Scientist: An arginine juts from a helix at the heart of this site, offering a charged tip and a long stalk to pack against. The target is a pyridoxamine 5'-phosphate oxidase N-terminal domain-containing protein from Candidatus Gottesmanbacteria.

Target sequence: MNTKNKNIIKDILQATPLLSMASITKDGKSWICTAFYAYDDKLKLYFLTPPTTQHSKNLEKNASVAISVFDTHQNPDDKKRGLQIFGACHKAAGNEIEKGLRIYGKRFVDFGKKILSPEDIEKSKMHSRFYVVVPQKIKIFDELVFGEEIWVTVVI

Starting minibinder: LSEEIKKESKKFLKENGIDPDSESGKLALLIIVSRKNEKLDKAIDKLQDKGMTTDEIVEKYFK

Structure prediction before any mutation:
């Protein structure tokens, strides 16, 4: 992936801290959820959700996900921007938990004030756990950069 | 990492009742540094990807 496209993706991720994630139920139907997320330099997305939710159960059977990230305050006449991200999502394990804590705490000041360790999460009454999205394909919509109604696809 | 940033980060933790040498305190030092310095944030990210622990990274940058 070239540096220009990576910077455009990061700008969109930085501007919009909520994702919408589609997952697949055990009977093959679509499901959707939203979460606040942080991202790393490899464009992996880290978010917190309880393992007991329907979308977490979906991921246990099928890791395939699609994600939308966009600013909901865009107007039809504005130069629009957004991302469609396709990949796999799994529950964080090992050092992914420490990394999740660092980058999520960096992004969200109120979370960072809790000053949690991996052990605090595992042994605490906190019901949420980190999940990691590993992107495989990203479609970039950025009309200021690419022109009107043009999508640029990046394979990871 | 400047001595001023090291002192300020540890002082901030102590003022909030957090031991900088604890597991939680060491991770908090990395969060603080990651917010203040983009180059160091990227360097820490790469070290974590290589499997370096929070303890090892704190030892590298804070002494």
């Amino acid at each position: 992936m070239n540096t220009k496209n990576k910077n455009i993706i990061k700008d969109i991720l930085q501007a919009t801290p909520l994702l919408s994630m589609a997952s697949i139920t055990k009977d093959g139907k679509s499901w959707i959820c939203t979460a606040f997320y942080a991202y790393d330099d490899k464009l992996k997305l880290y978010f917190l959700t309880p393992p007991t939710t329907q979308h977490s159960k979906n991921l246990e059977k099928n890791a395939s996900v699609a994600i939308s990230v966009f600013d909901t305050h865009q107007n039809p006449d504005d130069k629009k921007r957004g991302l469609q991200i396709f990949g796999a999502c799994h529950k964080a394990a090992g050092n992914e938990i420490e990394k999740g804590l660092r980058i999520y705490g960096k992004r969200f000041v109120d979370f960072g004030k809790k000053i949690l360790s991996p052990e605090d999460i595992e042994k605490s009454k906190m019901h949420s756990r980190f999940y990691v999205v590993v992107p495989q394909k990203i479609k970039i919509f950025d009309e200021l950069v690419f022109g009107e109604e043009i999508w640029v696809t990046v394979v990871i | 990492l400047s001595e001023e940033i090291k002192k300020e980060s540890k002082k901030f933790l102590k003022e909030n009742g957090i031991d900088p040498d604890s597991e939680s305190g060491k991770l908090a030092l990395l969060i603080i540094v990651s917010r203040k310095n983009e180059k160091l944030d990227k360097a820490i990210d790469k070290l974590q990807d290589k499997g370096m622990t929070t303890d090892e990274i704190v030892e590298k940058y804070f002494k």

Colleague: That is the target's Arg102, facing the binder's second and third helices. All structures and outcomes here are computed predictions, not measurements. Replacements are always in the binder, and each candidate is compared with the template, the best design so far.

Scientist: What about methionine in place of Leu27 and phenylalanine in place of Ala28, in helix two?

Colleague: Predicted binding is improved. Met27 keeps leucine's contacts with the target's Leu101 and Arg102 and also reaches Glu98 and Leu116. Phe28 meets Leu116 too, where alanine had no lasting contact. Covering more nonpolar surface probably helps, and both enter the template.

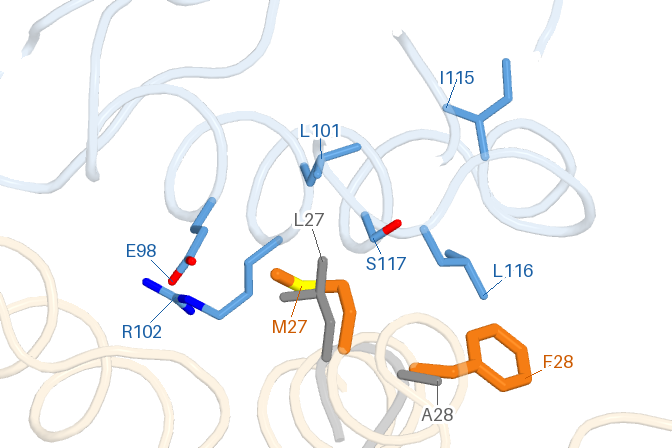
Methionine in place of Leu27 and phenylalanine in place of Ala28, with old side chains gray, new ones orange, and target residues including Leu101 and Leu116 blue. The close-ups each come from a single predicted structure, whose polar contacts are dashed; a bond that most other predictions lack is treated as absent in the text.

Scientist: Tyrosine in place of Glu23, in helix two, and tryptophan in place of Ile44, in helix three?

Colleague: The modelled interface deteriorates sharply, leaving no reliable binding arrangement. Glu23 lay against the target's Ser117, near the like-charged Glu119, and Ile44 against Arg102. Either ring may be too bulky.

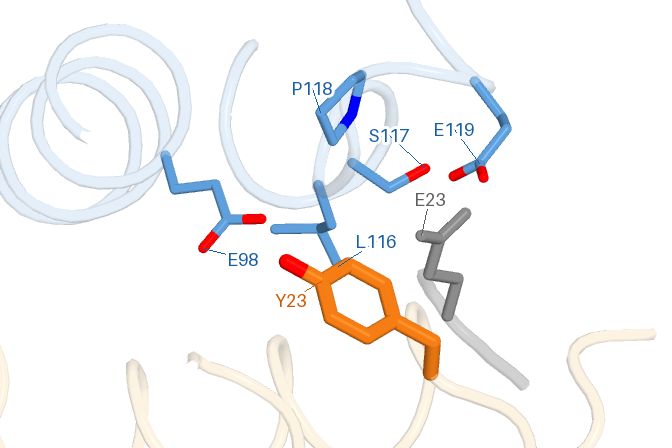
Tyrosine in place of Glu23, near the target's Ser117 and Glu119.

Scientist: Tryptophan in place of Asp49, in helix three, with leucine in place of Gly51, in the following loop?

Colleague: Predicted binding is greatly reduced, and the binder's placement becomes uncertain. Tryptophan cannot make Asp49's salt bridges to the target's Lys42 and Lys99. Gly51 only grazes Asn95, but the loop may need its flexibility.

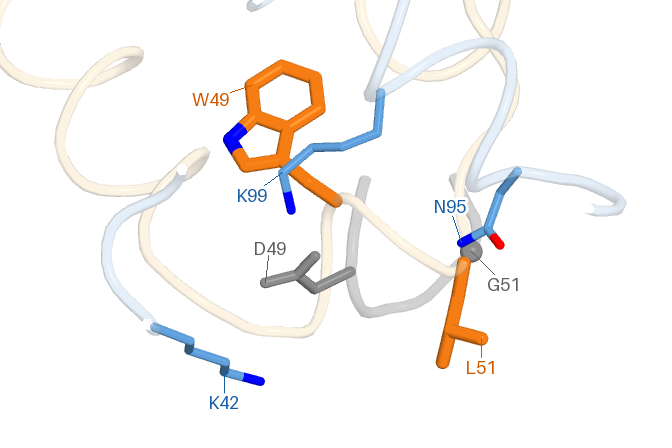
Tryptophan in place of Asp49 and leucine in place of Gly51, overlaid on the template's pose by the target's Lys42, Asn95 and Lys99.

Scientist: Valine in place of Ile44 and asparagine in place of Asp49?

Colleague: This candidate is predicted to bind worse. Valine still rests on the target's Arg102, but neutral Asn49 trades two salt bridges for a hydrogen bond to Lys99. The lost charge is a plausible cause, though the smaller valine may contribute.

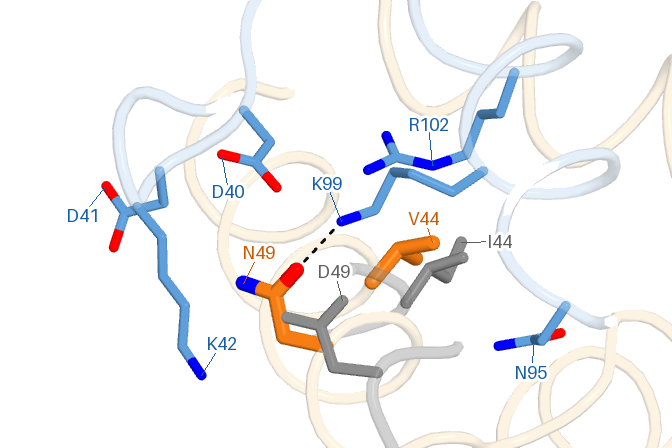
Valine in place of Ile44 and asparagine in place of Asp49, with the target's Lys42, Lys99 and Arg102.

Scientist: And isoleucine in place of Arg35, in helix two, again with valine in place of Ile44?

Colleague: The pair is predicted to destabilize the complex considerably. Arg35 hydrogen-bonds to the target's backbone at Gly105 and Lys106 and reaches Val109, whereas isoleucine only leans on Lys106. Val44 retains Arg102, but the binder's Ser24 and Met27 slip off Leu116. Arginine's reach and polar tip seem to matter.

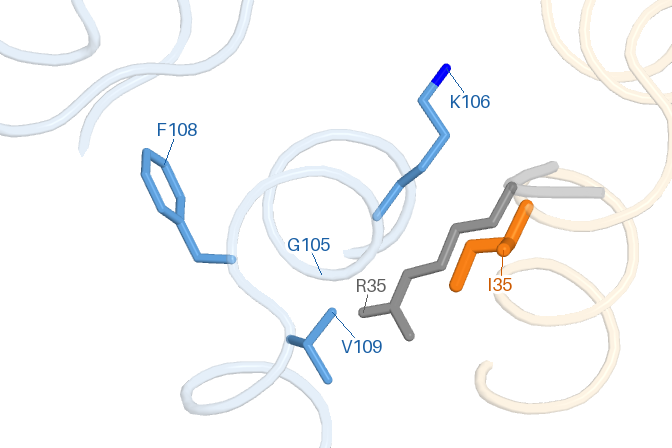
Isoleucine in place of Arg35, beside the target's Gly105, Lys106 and Val109.

Scientist: Phenylalanine in place of Gln48, in helix three, and valine in place of Thr54, in helix four?

Colleague: Predicted binding is much reduced. Phe48 lies against the target's Glu98 and Lys99 but gives up glutamine's packing and hydrogen bond with Arg102. Valine, lacking threonine's hydroxyl, touches Glu98 without hydrogen-bonding to it. Either loss could be responsible.

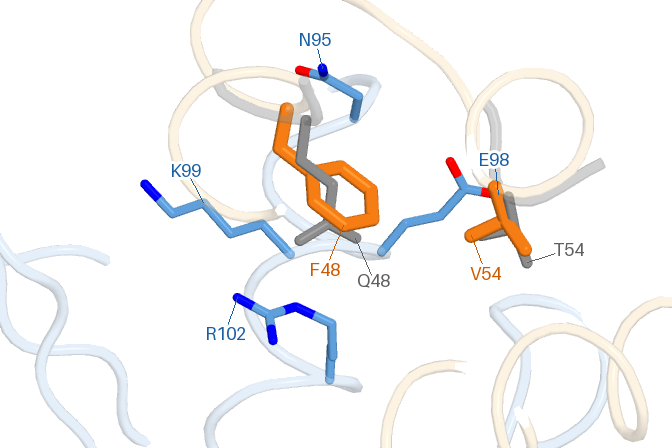
Phenylalanine in place of Gln48 and valine in place of Thr54, with the target's Glu98, Lys99 and Arg102.

Scientist: Arginine in place of Ser24, in helix two, and serine in place of Asp41, in helix three?

Colleague: The modelled interface improves. Arg24 turns serine's hydrogen bond with the target's Asp120 into a salt bridge. Ser41 holds Arg102 and Lys106 by hydrogen bonds instead of salt bridges, while the binder's Glu38 now pairs with Lys106, perhaps compensating. Both replacements carry forward.

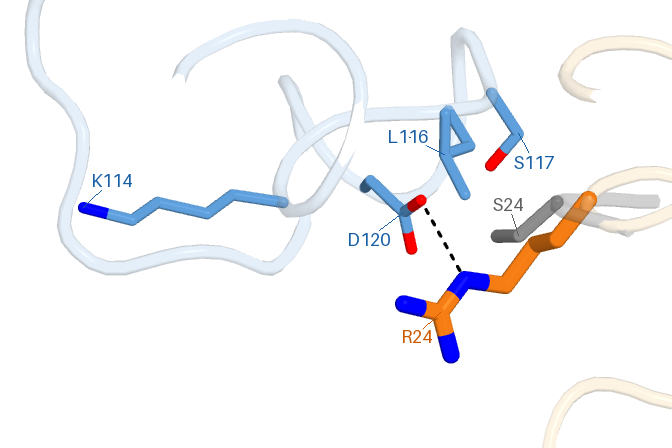
Arginine in place of Ser24, by the target's Leu116 and Asp120.

Scientist: Proline in place of Gln48, with asparagine in place of Gly51?

Colleague: That is predicted to bind far worse, with no dependable docking. Gln48 engaged the target's Asn95, Lys99 and Arg102. Proline cannot match that reach and tends to disrupt helices, and losing glycine may strain the loop.

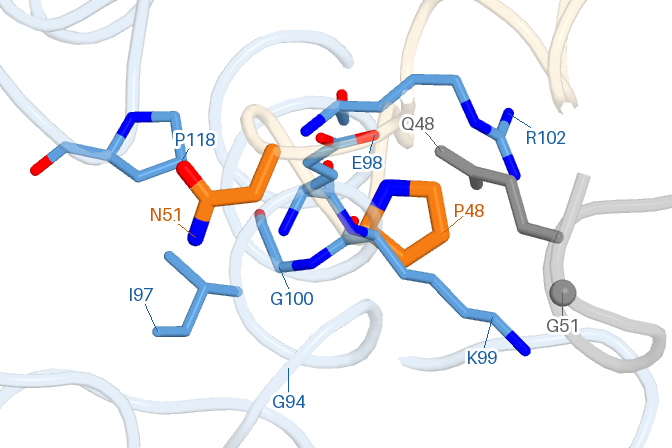
Proline in place of Gln48 and asparagine in place of Gly51, overlaid on the template's pose near the target's Glu98, Lys99 and Arg102.

Scientist: Phenylalanine in place of Lys42 and leucine in place of Gln48, both in helix three?

Colleague: Predicted binding is reduced. Phe42 still touches the target's Asp41 and removes a like charge near Lys10. Leu48 keeps Asn95 and Lys99 but, like phenylalanine at that position, loses Arg102, which may outweigh any relief.

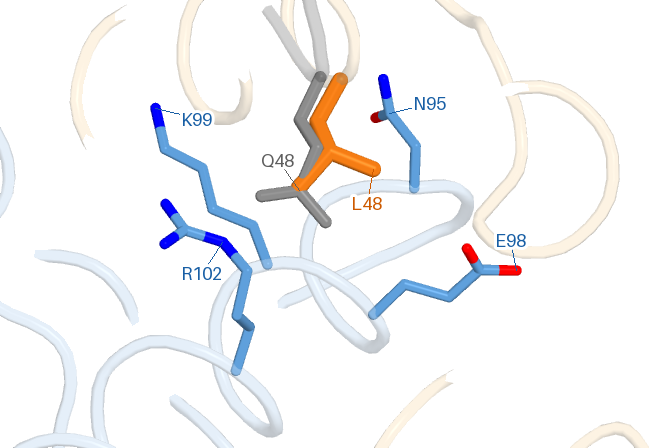
Leucine in place of Gln48, with the target's Asn95, Lys99 and Arg102.

Scientist: Glutamate in place of Asp45, in the same helix, and methionine in place of Gln48?

Colleague: Together they are predicted to stabilize the complex. Glu45 preserves the salt bridge to the target's Arg102 and shifts its packing from Lys99 to Asp40, despite the like charge. Met48 loses glutamine's hydrogen bond to Arg102 yet still lies along it and Lys99, adding Glu98. A flexible, unbranched chain appears to fit here. Both join the template.

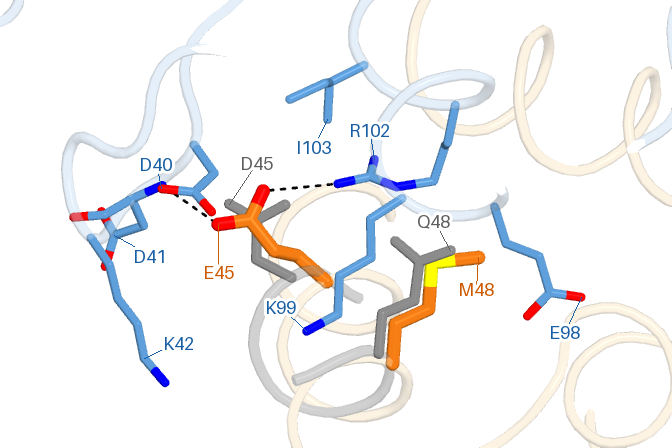
Glutamate in place of Asp45 and methionine in place of Gln48, with the target's Asp40, Glu98, Lys99 and Arg102.

Scientist: Aspartate in place of Ile44 and tryptophan in place of Glu45?

Colleague: The modelled interface deteriorates severely, and no convincing complex emerges. The pair removes both nonpolar packing and a salt bridge at the target's Arg102. Aspartate's charge is apparently no substitute, at least beside a bulky tryptophan.

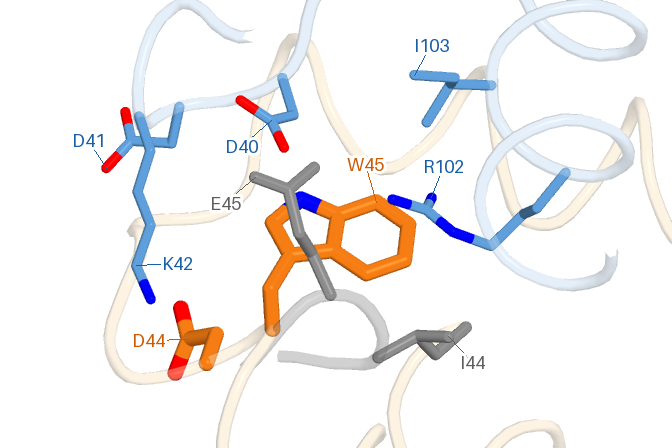
Aspartate in place of Ile44 and tryptophan in place of Glu45, overlaid on the template's pose by the target's Asp40 and Arg102.

Scientist: Methionine in place of Ile18, in the first loop, and tryptophan in place of Leu30, in helix two?

Colleague: Predicted binding is heavily reduced, with the binder's position in doubt. Ile18 sat against the target's Ile115, and Leu30 only brushed Arg102. Such modest contacts do not explain the size of the drop, though tryptophan might disturb the binder's fold.

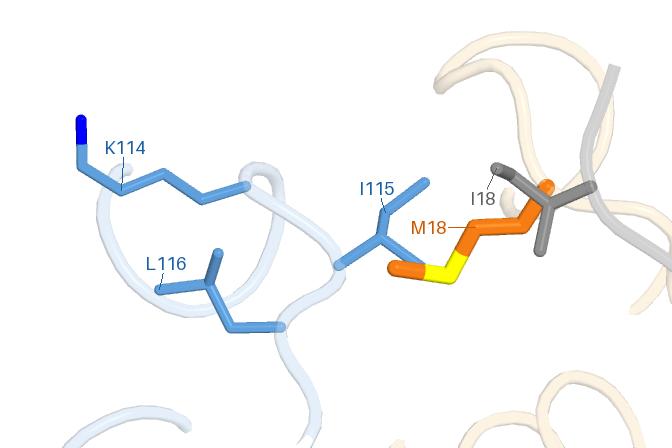
Methionine in place of Ile18, overlaid on the template's pose near the target's Ile115.

Scientist: Phenylalanine in place of Arg35, plus valine in place of Thr53, in the loop before helix four?

Colleague: This candidate is predicted to bind much worse and finds no trustworthy placement. Arg35 touched the target's Val109 and hydrogen-bonded to Gly105's backbone, a bond phenylalanine cannot supply. Thr53 hardly meets Glu98, so arginine's loss is the likelier cause.

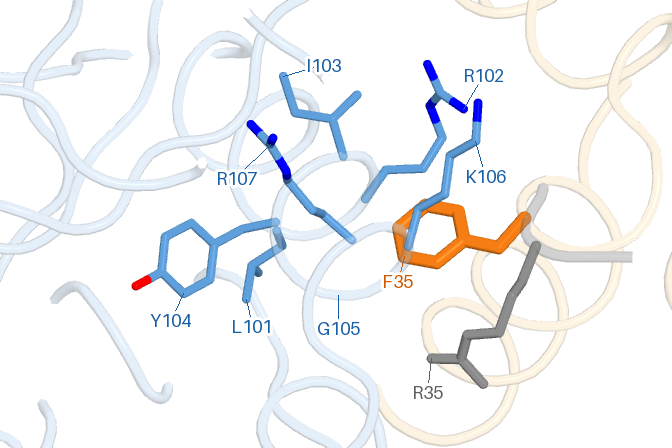
Phenylalanine in place of Arg35, overlaid on the template's pose by the target's Gly105 and Lys106.

Scientist: Valine in place of Phe12, in helix one, and histidine in place of Thr54?

Colleague: They are predicted to destabilize the complex markedly. His54 still hydrogen-bonds to the target's Glu98, but Val12 loses phenylalanine's hold on Lys113 and Ile115. The binder's Leu13 and Asn16 also leave Ile115, suggesting that the large ring supports this whole edge.

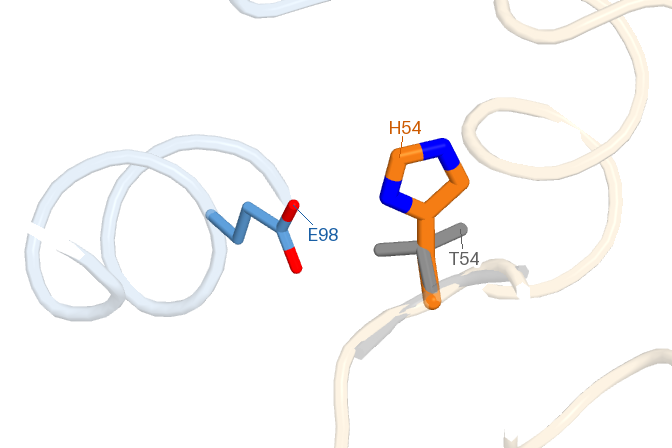
Histidine in place of Thr54, with the target's Glu98.

Scientist: Alanine in place of Ser41 and glycine in place of Asp49?

Colleague: The modelled interface deteriorates greatly, with no clear binding mode. Alanine lacks the hydroxyl that bonded to the target's Arg102 and Lys106. Glycine forfeits the salt bridges to Lys42 and Lys99 and may loosen the helix.

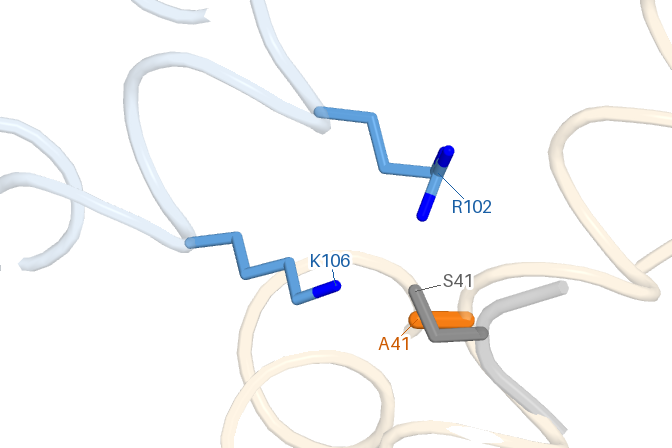
Alanine in place of Ser41, overlaid on the template's pose by the target's Arg102 and Lys106.

Scientist: Phenylalanine in place of Glu38, in helix three, and valine in place of Gly51?

Colleague: Predicted binding is strongly reduced, and the docking is again unreliable. Phenylalanine cannot make Glu38's salt bridge to the target's Lys106, and branched valine may suit the loop near Asn95 poorly.

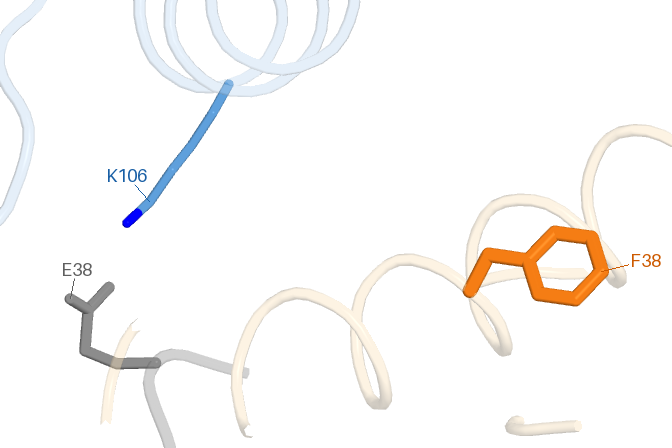
Phenylalanine in place of Glu38, overlaid on the template's pose near the target's Lys106.

Scientist: Which design comes out best overall?

Colleague: The template carrying Arg24, Met27, Phe28, Ser41, Glu45 and Met48. It is predicted to bind far better than the start, with a confidently modelled interface.

Final sequence: LSEEIKKESKKFLKENGIDPDSERGKMFLLIIVSRKNEKLSKAIEKLMDKGMTTDEIVEKYFK

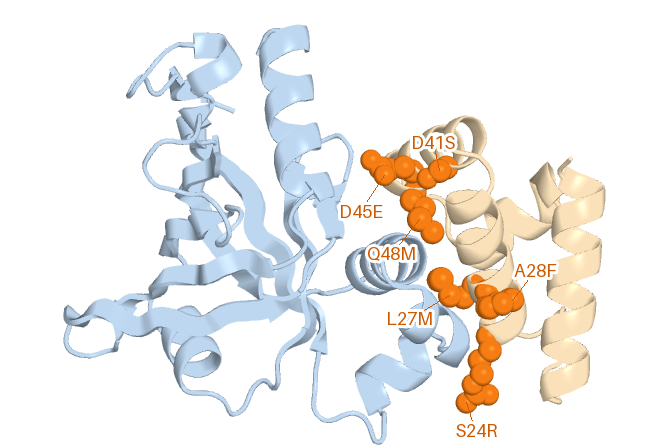
The final complex, with the target pale blue, the binder pale orange and side chains that differ from the start as orange spheres.

Scientist: So what does this target want from a binder?

Colleague: The predictions favor surrounding its Arg102, with packing from the binder's Ile31, Ile44 and Met48, a hydroxyl at 41 and an acid at 45. They favor binder acids at 38 and 49 for the target's Lys106, Lys42 and Lys99, arginine at 24 for Asp120, arginine at 35 for Gly105's backbone, and a hydrogen-bond donor at 54 for Glu98. Large nonpolar side chains at binder positions 12, 27 and 28 suit the target's surface around Leu101 and Ile115.

They disfavor trading those polar anchors for nonpolar groups, putting leucine, phenylalanine or proline at 48, and replacing the binder's Gly51. Since replacements always come in pairs, each single preference remains an inference.